Side-chain replacements in a minibinder against the NPH3 domain of NPY2

A phenylalanine near the C-terminus, set among valine, leucine and glutamine side chains, marked a largely helical site on the NPH3 domain of Arabidopsis thaliana NPY2. A 64-residue minibinder was varied against this site, each step starting from the best design so far, called the reference. All structures and outcomes were computed predictions, and none was measured experimentally.

Target sequence: DWWVEDLCELEIDYYKRVIMNIKTKCILGGEVIGEALKAYGYRRLSGFNKGVMEQGDLVKHKTIIETLVWLLPAEKNSVSCGFLLKLLKAVTMVNSGEVVKEQLVRRIGQQLEEASMAELLIKSHQGSETLYDVDLVQKIVMEFMRRDKNSEIEVQDDEDGFEVQEVRKLPGILSEASKLMVAKVIDSYLTEIAKDPNLPASKFIDVAESVTSIPRPAHDALYRAIDMFLKEHPGITKGEKKRMCKLMDCRKLSVEACMHAVQNDRLPLRVVVQVLFFEQVR

Starting binder sequence: DRDRREEIFERLDDQLEDGLERLRRRFRRGDINFRELLREFARFIRRFFRDLGDDFSFEDFFDD

This is the structural model for those sequences.
Amino acid sequence: DWWVEDLCELEIDYYKRVIMNIKTKCILGGEVIGEALKAYGYRRLSGFNKGVMEQGDLVKHKTIIETLVWLLPAEKNSVSCGFLLKLLKAVTMVNSGEVVKEQLVRRIGQQLEEASMAELLIKSHQGSETLYDVDLVQKIVMEFMRRDKNSEIEVQDDEDGFEVQEVRKLPGILSEASKLMVAKVIDSYLTEIAKDPNLPASKFIDVAESVTSIPRPAHDALYRAIDMFLKEHPGITKGEKKRMCKLMDCRKLSVEACMHAVQNDRLPLRVVVQVLFFEQVR
Amino acid sequence: DRDRREEIFERLDDQLEDGLERLRRRFRRGDINFRELLREFARFIRRFFRDLGDDFSFEDFFDD
């Protein structure tokens, strides 16, 4: 798209007016507009594409960042989840208002199955003791889970009437495959945030619990995340350790995970006994 | 009663830990494979709870 590159030379006020004119005329689809916004961000925001922007640089670009968020097309998939997450990181670093942040959280929740774990690693604000903004990721997951419930609610809005309306959203329901993809990404995310020695056990547990309703066939990844947390937090209390280990279902551990767990001195004795018991009766 | 049960399990935790650690060492050395470890564990646990008498069950051992 030849015009996309040409528009990247415009100052943001002019860029906004041009993009709004294009959107008003309904000439181009959301995907084309999304590619334009992506190109503009990558061209005008130094380091944005690589995700290594320093906070000082982003403050100069606050207007650009907020304008790009404002211009996002409504269509799902008009922009990649990765681009949305880069915008969220930028918005967090320039301390934009909660309205902008909430808009992005909602939008990312619509496409969360496309995210990689690395893209979810959003640094905490300056002054925080933790490395990552885990609460923000939990909000994104909750928006994703709400999407599934809203699809089902839409199907039933007209059942009270004497006239039965068409069943909506059955062909478009969030698939079990998409839910499993999010659970997999979140298990990977849990492993990475567990490496932060300042992360409270309660926040780790909150994130893990946000996806417990998604049945996984195996809990090996969850076991690895829990073990990483125990390794990096030797001061964890017995109560916290018990809560942590209850996140996993020992019956869903593979033989390989069971073999690792039986030798794992970080696990409570009773958890190891549980793992061995369920494996031997299988 | 729960307090009595918990006190007995605390006393026996050292024995259970010692037994499990012996099995772990044999497994690490290659003296037994994982299937043999599971079999020996099952025998150890059945004997362990048999010696406690009728007052206790294997399920009482797990966190309620």

Below, residues numbered up to 64 belong to the binder and those above 200 to the target. The target phenylalanine, F277, initially lay against F41 of binder helix 2 and F58 of helix 3, while helix 1 ran past V262, Q263, D265 and V272.

Step 1. R24Q+F34Y+L38F was predicted to diminish binding greatly. R24 had formed a hydrogen bond to the V262 backbone and a salt bridge with D265. In helix 2, F34 had rested against V255, C258, M259 and E279, and L38 against L276, E279 and Q280. The variant could not be placed reliably, so lost charge and added bulk both remained possible causes.

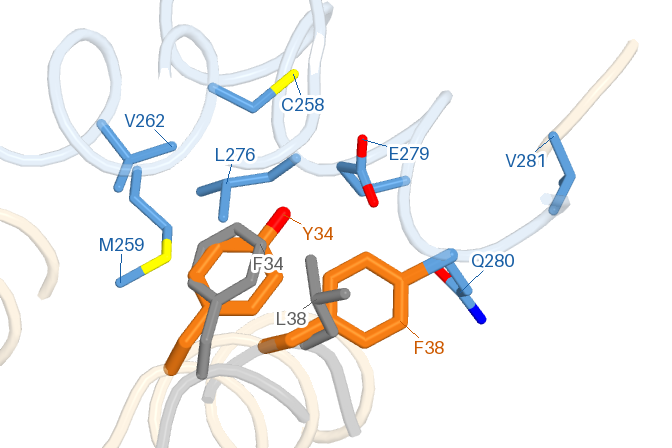
F34Y+L38F near target C258, M259, L276 and E279, with old side chains gray, new ones orange and target residues blue. Throughout, dashed lines are the polar contacts of just the one model drawn; only those that persist from model to model count as bonds in the text.

Step 2. With L16I+E17A+L38F, predicted affinity fell, and the binding position became uncertain. L16 and E17 had only grazed L269, whereas L38 sat firmly in the interface. Crowding of L276 by the larger ring was therefore plausible, although L38F was never tested alone.

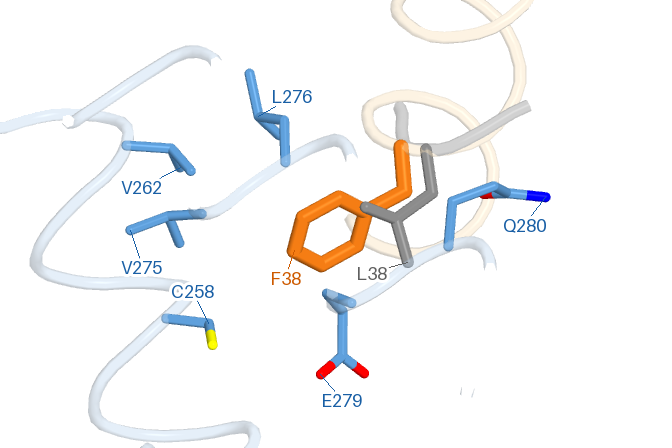
L38F beside target L276, E279 and Q280.

Step 3. Computed binding went down sharply with R24H+F58I+F61M. In helix 3, F58 had covered V273 and F277, and F61 had leaned on R270. No dependable model of the complex emerged, but both rings were gone, and histidine probably lacked the reach and charge to pair with D265.

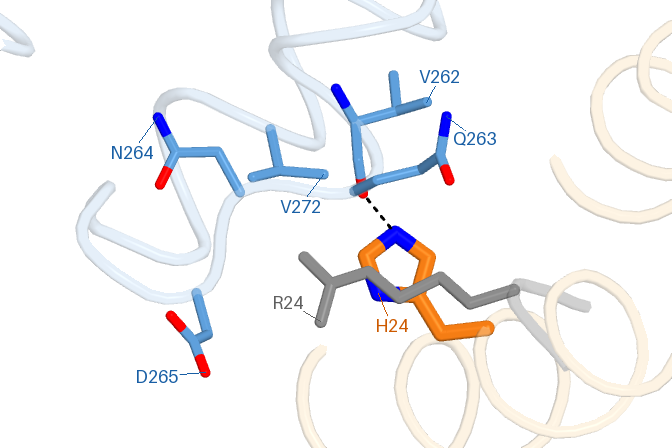
R24H near target V262, Q263 and D265.

Step 4. L20V+F34L+F41M was predicted to be harmful. L20 had touched V272, F34 the patch around M259, and F41 the cluster of V273, L276 and F277. The new contacts were unresolved. Since every replacement was still nonpolar, size and shape appeared to matter as well as hydrophobicity.

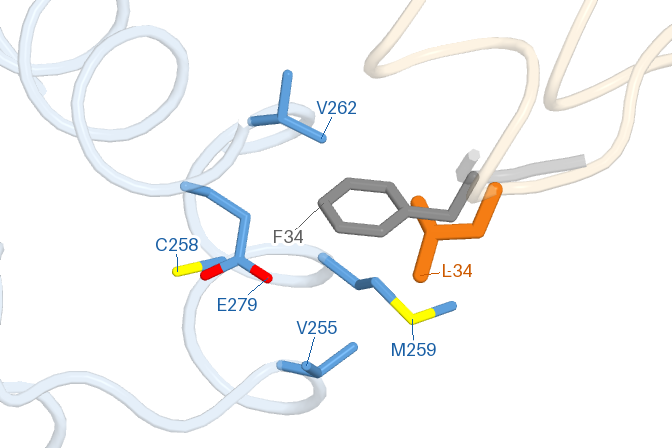
F34L, laid onto the reference pose, with target V255, C258 and M259.

Step 5. E17Y left predicted affinity about the same and was not kept. The tyrosine settled against L269, which glutamate had scarcely reached, and L16 met V273. This extra packing along helix 1 apparently added little.

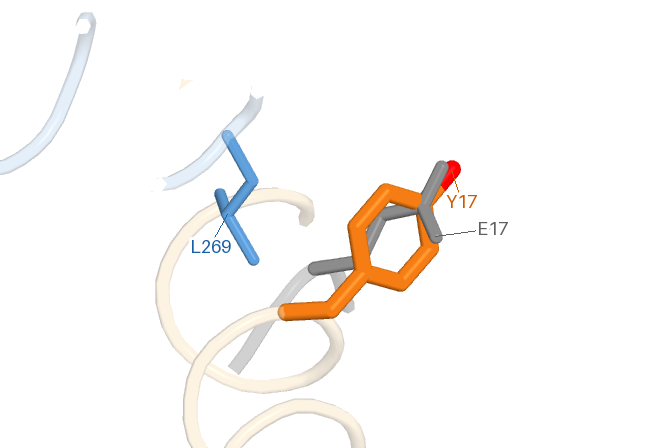
E17Y next to target L269.

Step 6. Predicted affinity was lower for E6W+R24V+F34S, which had no trustworthy placement. E6 had made no lasting contact, so the likelier causes were the loss of R24's polar bonds and the small, polar serine facing V255 and M259.

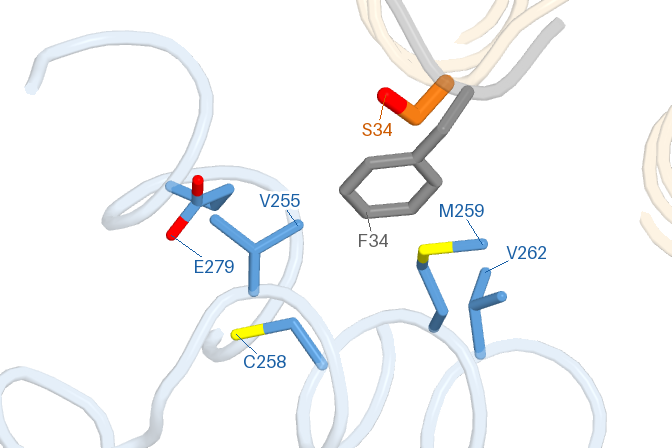
F34S, superimposed on the reference pose, with target V255, C258 and M259.

Step 7. F41L alone made predicted affinity fall steeply. The ring had spanned V273, L276 and F277 in the middle of the site, and without it the binder could not be positioned with confidence. Leucine presumably offered too little flat surface to cover this patch.

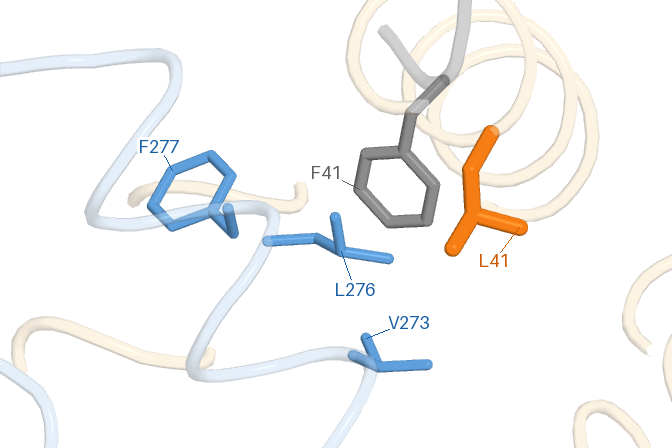
F41L facing target V273, L276 and F277.

Step 8. F58M was predicted to be harmless but no improvement, so the reference stood. Methionine kept the contact with F277 and gave up V273, while D64 came against R270. A flexible nonpolar chain seemed sufficient at position 58.

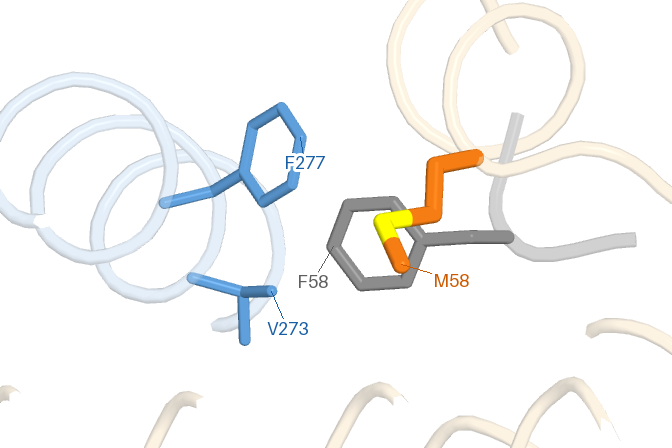
F58M with target V273 and F277.

Step 9. Computed binding went down with F34I+L37F+L38V. These helix 2 residues had lain against the surface from V255 to Q280, with L37 on V262. The variant's arrangement was uncertain. Smaller, β-branched side chains at 34 and 38 may have left gaps, or the ring at 37 may have been too large.

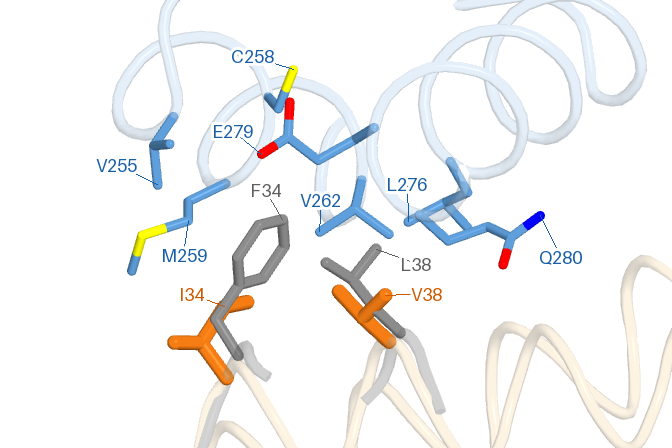
F34I+L38V, laid onto the reference pose, with target M259, L276, E279 and Q280.

Step 10. E17Q+F27V+A42L was predicted to diminish binding. Position 17 still only brushed L269, and L42 met Q280 as alanine had. V27, however, hardly reached Q263, where phenylalanine had rested. The R24–D265 salt bridge and F34–V255 contact also disappeared, although R24 gained a hydrogen bond to the N264 backbone. Reduced coverage at 27 was one plausible cause.

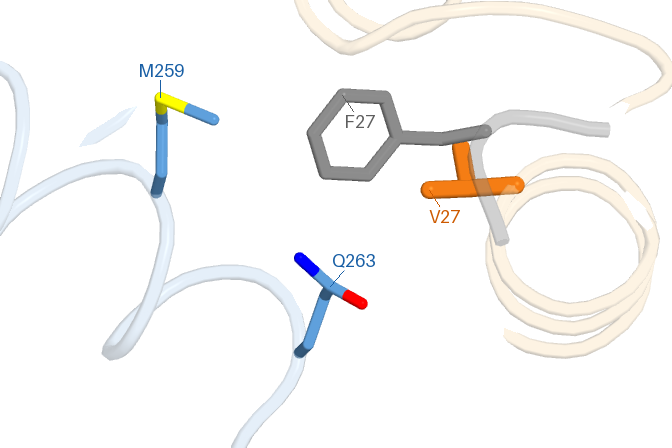
F27V near target M259 and Q263.

Step 11. Predicted affinity rose with Q15A+F27W+R39D, which became the reference. Tryptophan extended the contact at 27 from Q263 to M259 and V262. D39 formed a hydrogen bond to Q280 where arginine had had no regular partner, and R35 bonded to the Q280 backbone. Position 15 stayed out of contact. The broader ring, the new hydrogen bonds or both may have helped, and the gain came despite loss of the R24–D265 salt bridge.

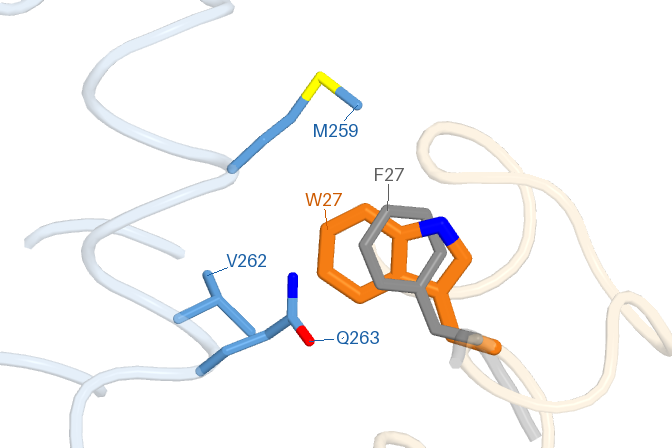
F27W with target M259, V262 and Q263.

Step 12. R24N+F41I+F62H was predicted to be very harmful. R24 had bonded to the V262 backbone, F41 had covered V273 and L276, and F62 had lain on V273 and Q274. No reliable geometry was obtained. Given step 7, losing the ring at 41 might have been enough by itself.

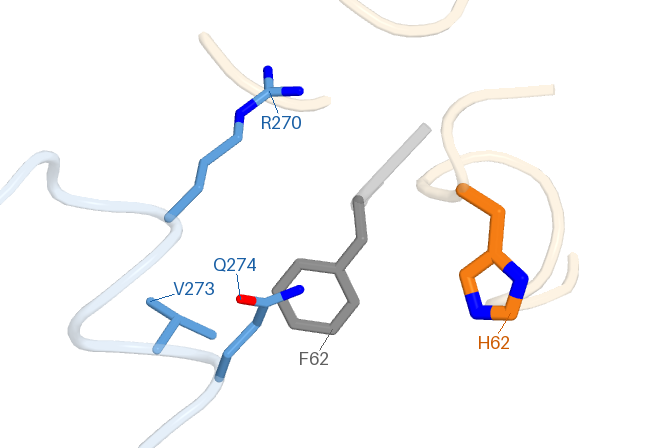
F62H, superimposed on the reference pose, with target R270, V273 and Q274.

Step 13. Predicted affinity was far lower with R24E+F62A+D64V, whose contacts could not be assigned. D64, in the binder's tail, had made a salt bridge with R270 and a backbone hydrogen bond to K242. Each replacement could have contributed: valine had no charge, alanine had no ring for V273, and glutamate could not donate arginine's hydrogen bond.

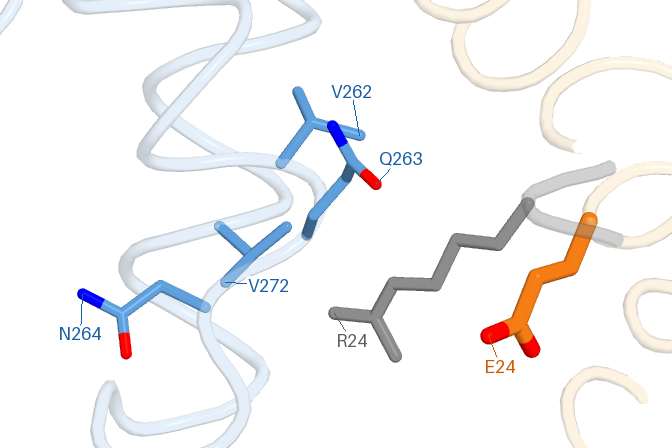
R24E, laid onto the reference pose, with target V262, Q263 and N264.

Step 14. R26L+A42V+F58V was predicted to boost binding and was carried forward. V42 kept alanine's contact with Q280 and added F277, while V58 retained F277 but released V273. Position 26 stayed off the target. F62 also reached F277, and R28 formed a hydrogen bond to Q263. Closer enclosure of F277 was a reasonable explanation, though no single replacement could be credited.

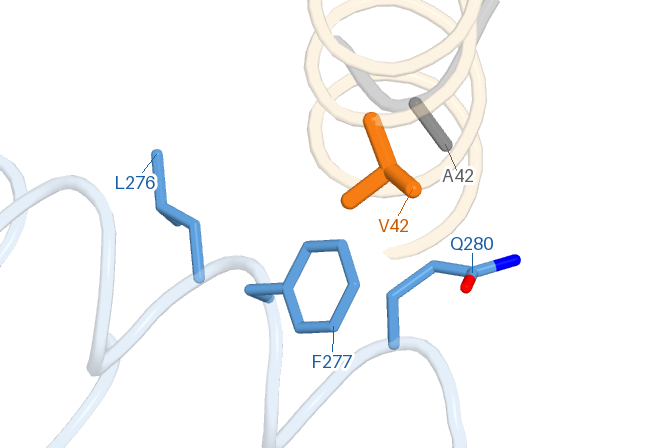
A42V beside target L276, F277 and Q280.

Step 15. With E17Y+R35L+F62T, computed binding went down by a wide margin. Y17 only skimmed L269, and L35 lost arginine's hydrogen bond to the Q280 backbone. T62 held on to V273 but no longer reached Q274 or F277. Because E17Y had been neutral in an earlier reference, the other two replacements were the likelier causes.

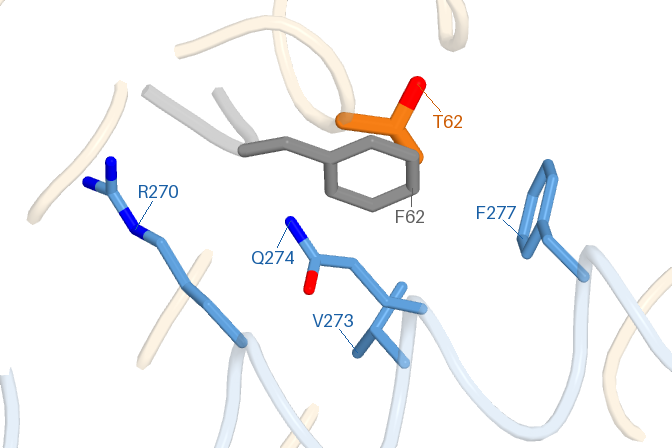
F62T with target V273, Q274 and F277.

Step 16. Predicted affinity was higher with F61Y, which was retained. Like phenylalanine, tyrosine lay against R270 and bonded to it through the binder's backbone. L16 gained a contact with V273, but that had also happened without benefit in step 5, so the contacts did not explain the improvement.

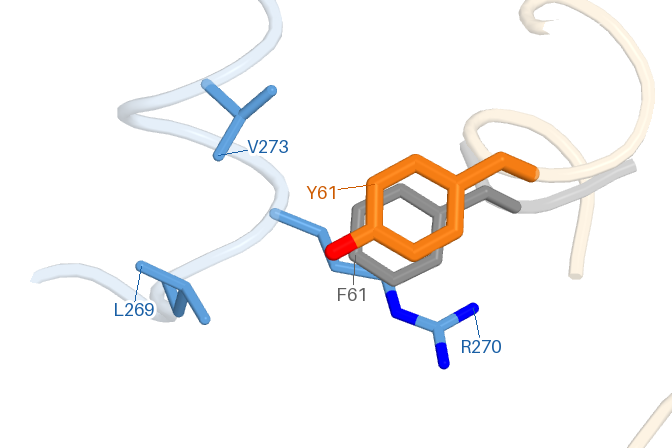
F61Y near target L269, R270 and V273.

The best design overall carried Q15A+R26L+F27W+R39D+A42V+F58V+F61Y. Its interface was modelled with confidence, and its predicted affinity was far higher than that of the starting binder.

Final binder sequence: DRDRREEIFERLDDALEDGLERLRRLWRRGDINFRELLDEFVRFIRRFFRDLGDDFSVEDYFDD

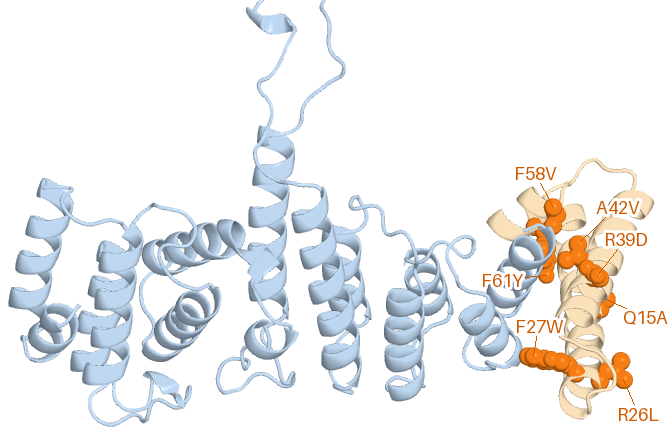
The final complex, with the target pale blue, the binder pale orange and side chains that differ from the start as orange spheres.

The predictions favored a hydrophobic face built on F41 over V273 and L276, F34 over the V255–M259 patch, L38 against L276 and Q280, and F62 along V273, Q274, F277 and F278. Of these, only F41 was tested alone. Favored designs also had a broad ring at 27, compact nonpolar side chains at 42 and 58 around F277, and tyrosine at 61. Polar partners bordered this face: R24 for the V262 backbone, R35 and D39 for Q280, and D13 and D64 for the charge of R270. The clearest change to avoid was shrinking F41. On the weaker evidence of combined replacements, the predictions also disfavored a small side chain at 27 and replacing R24, F34, L38 or F62.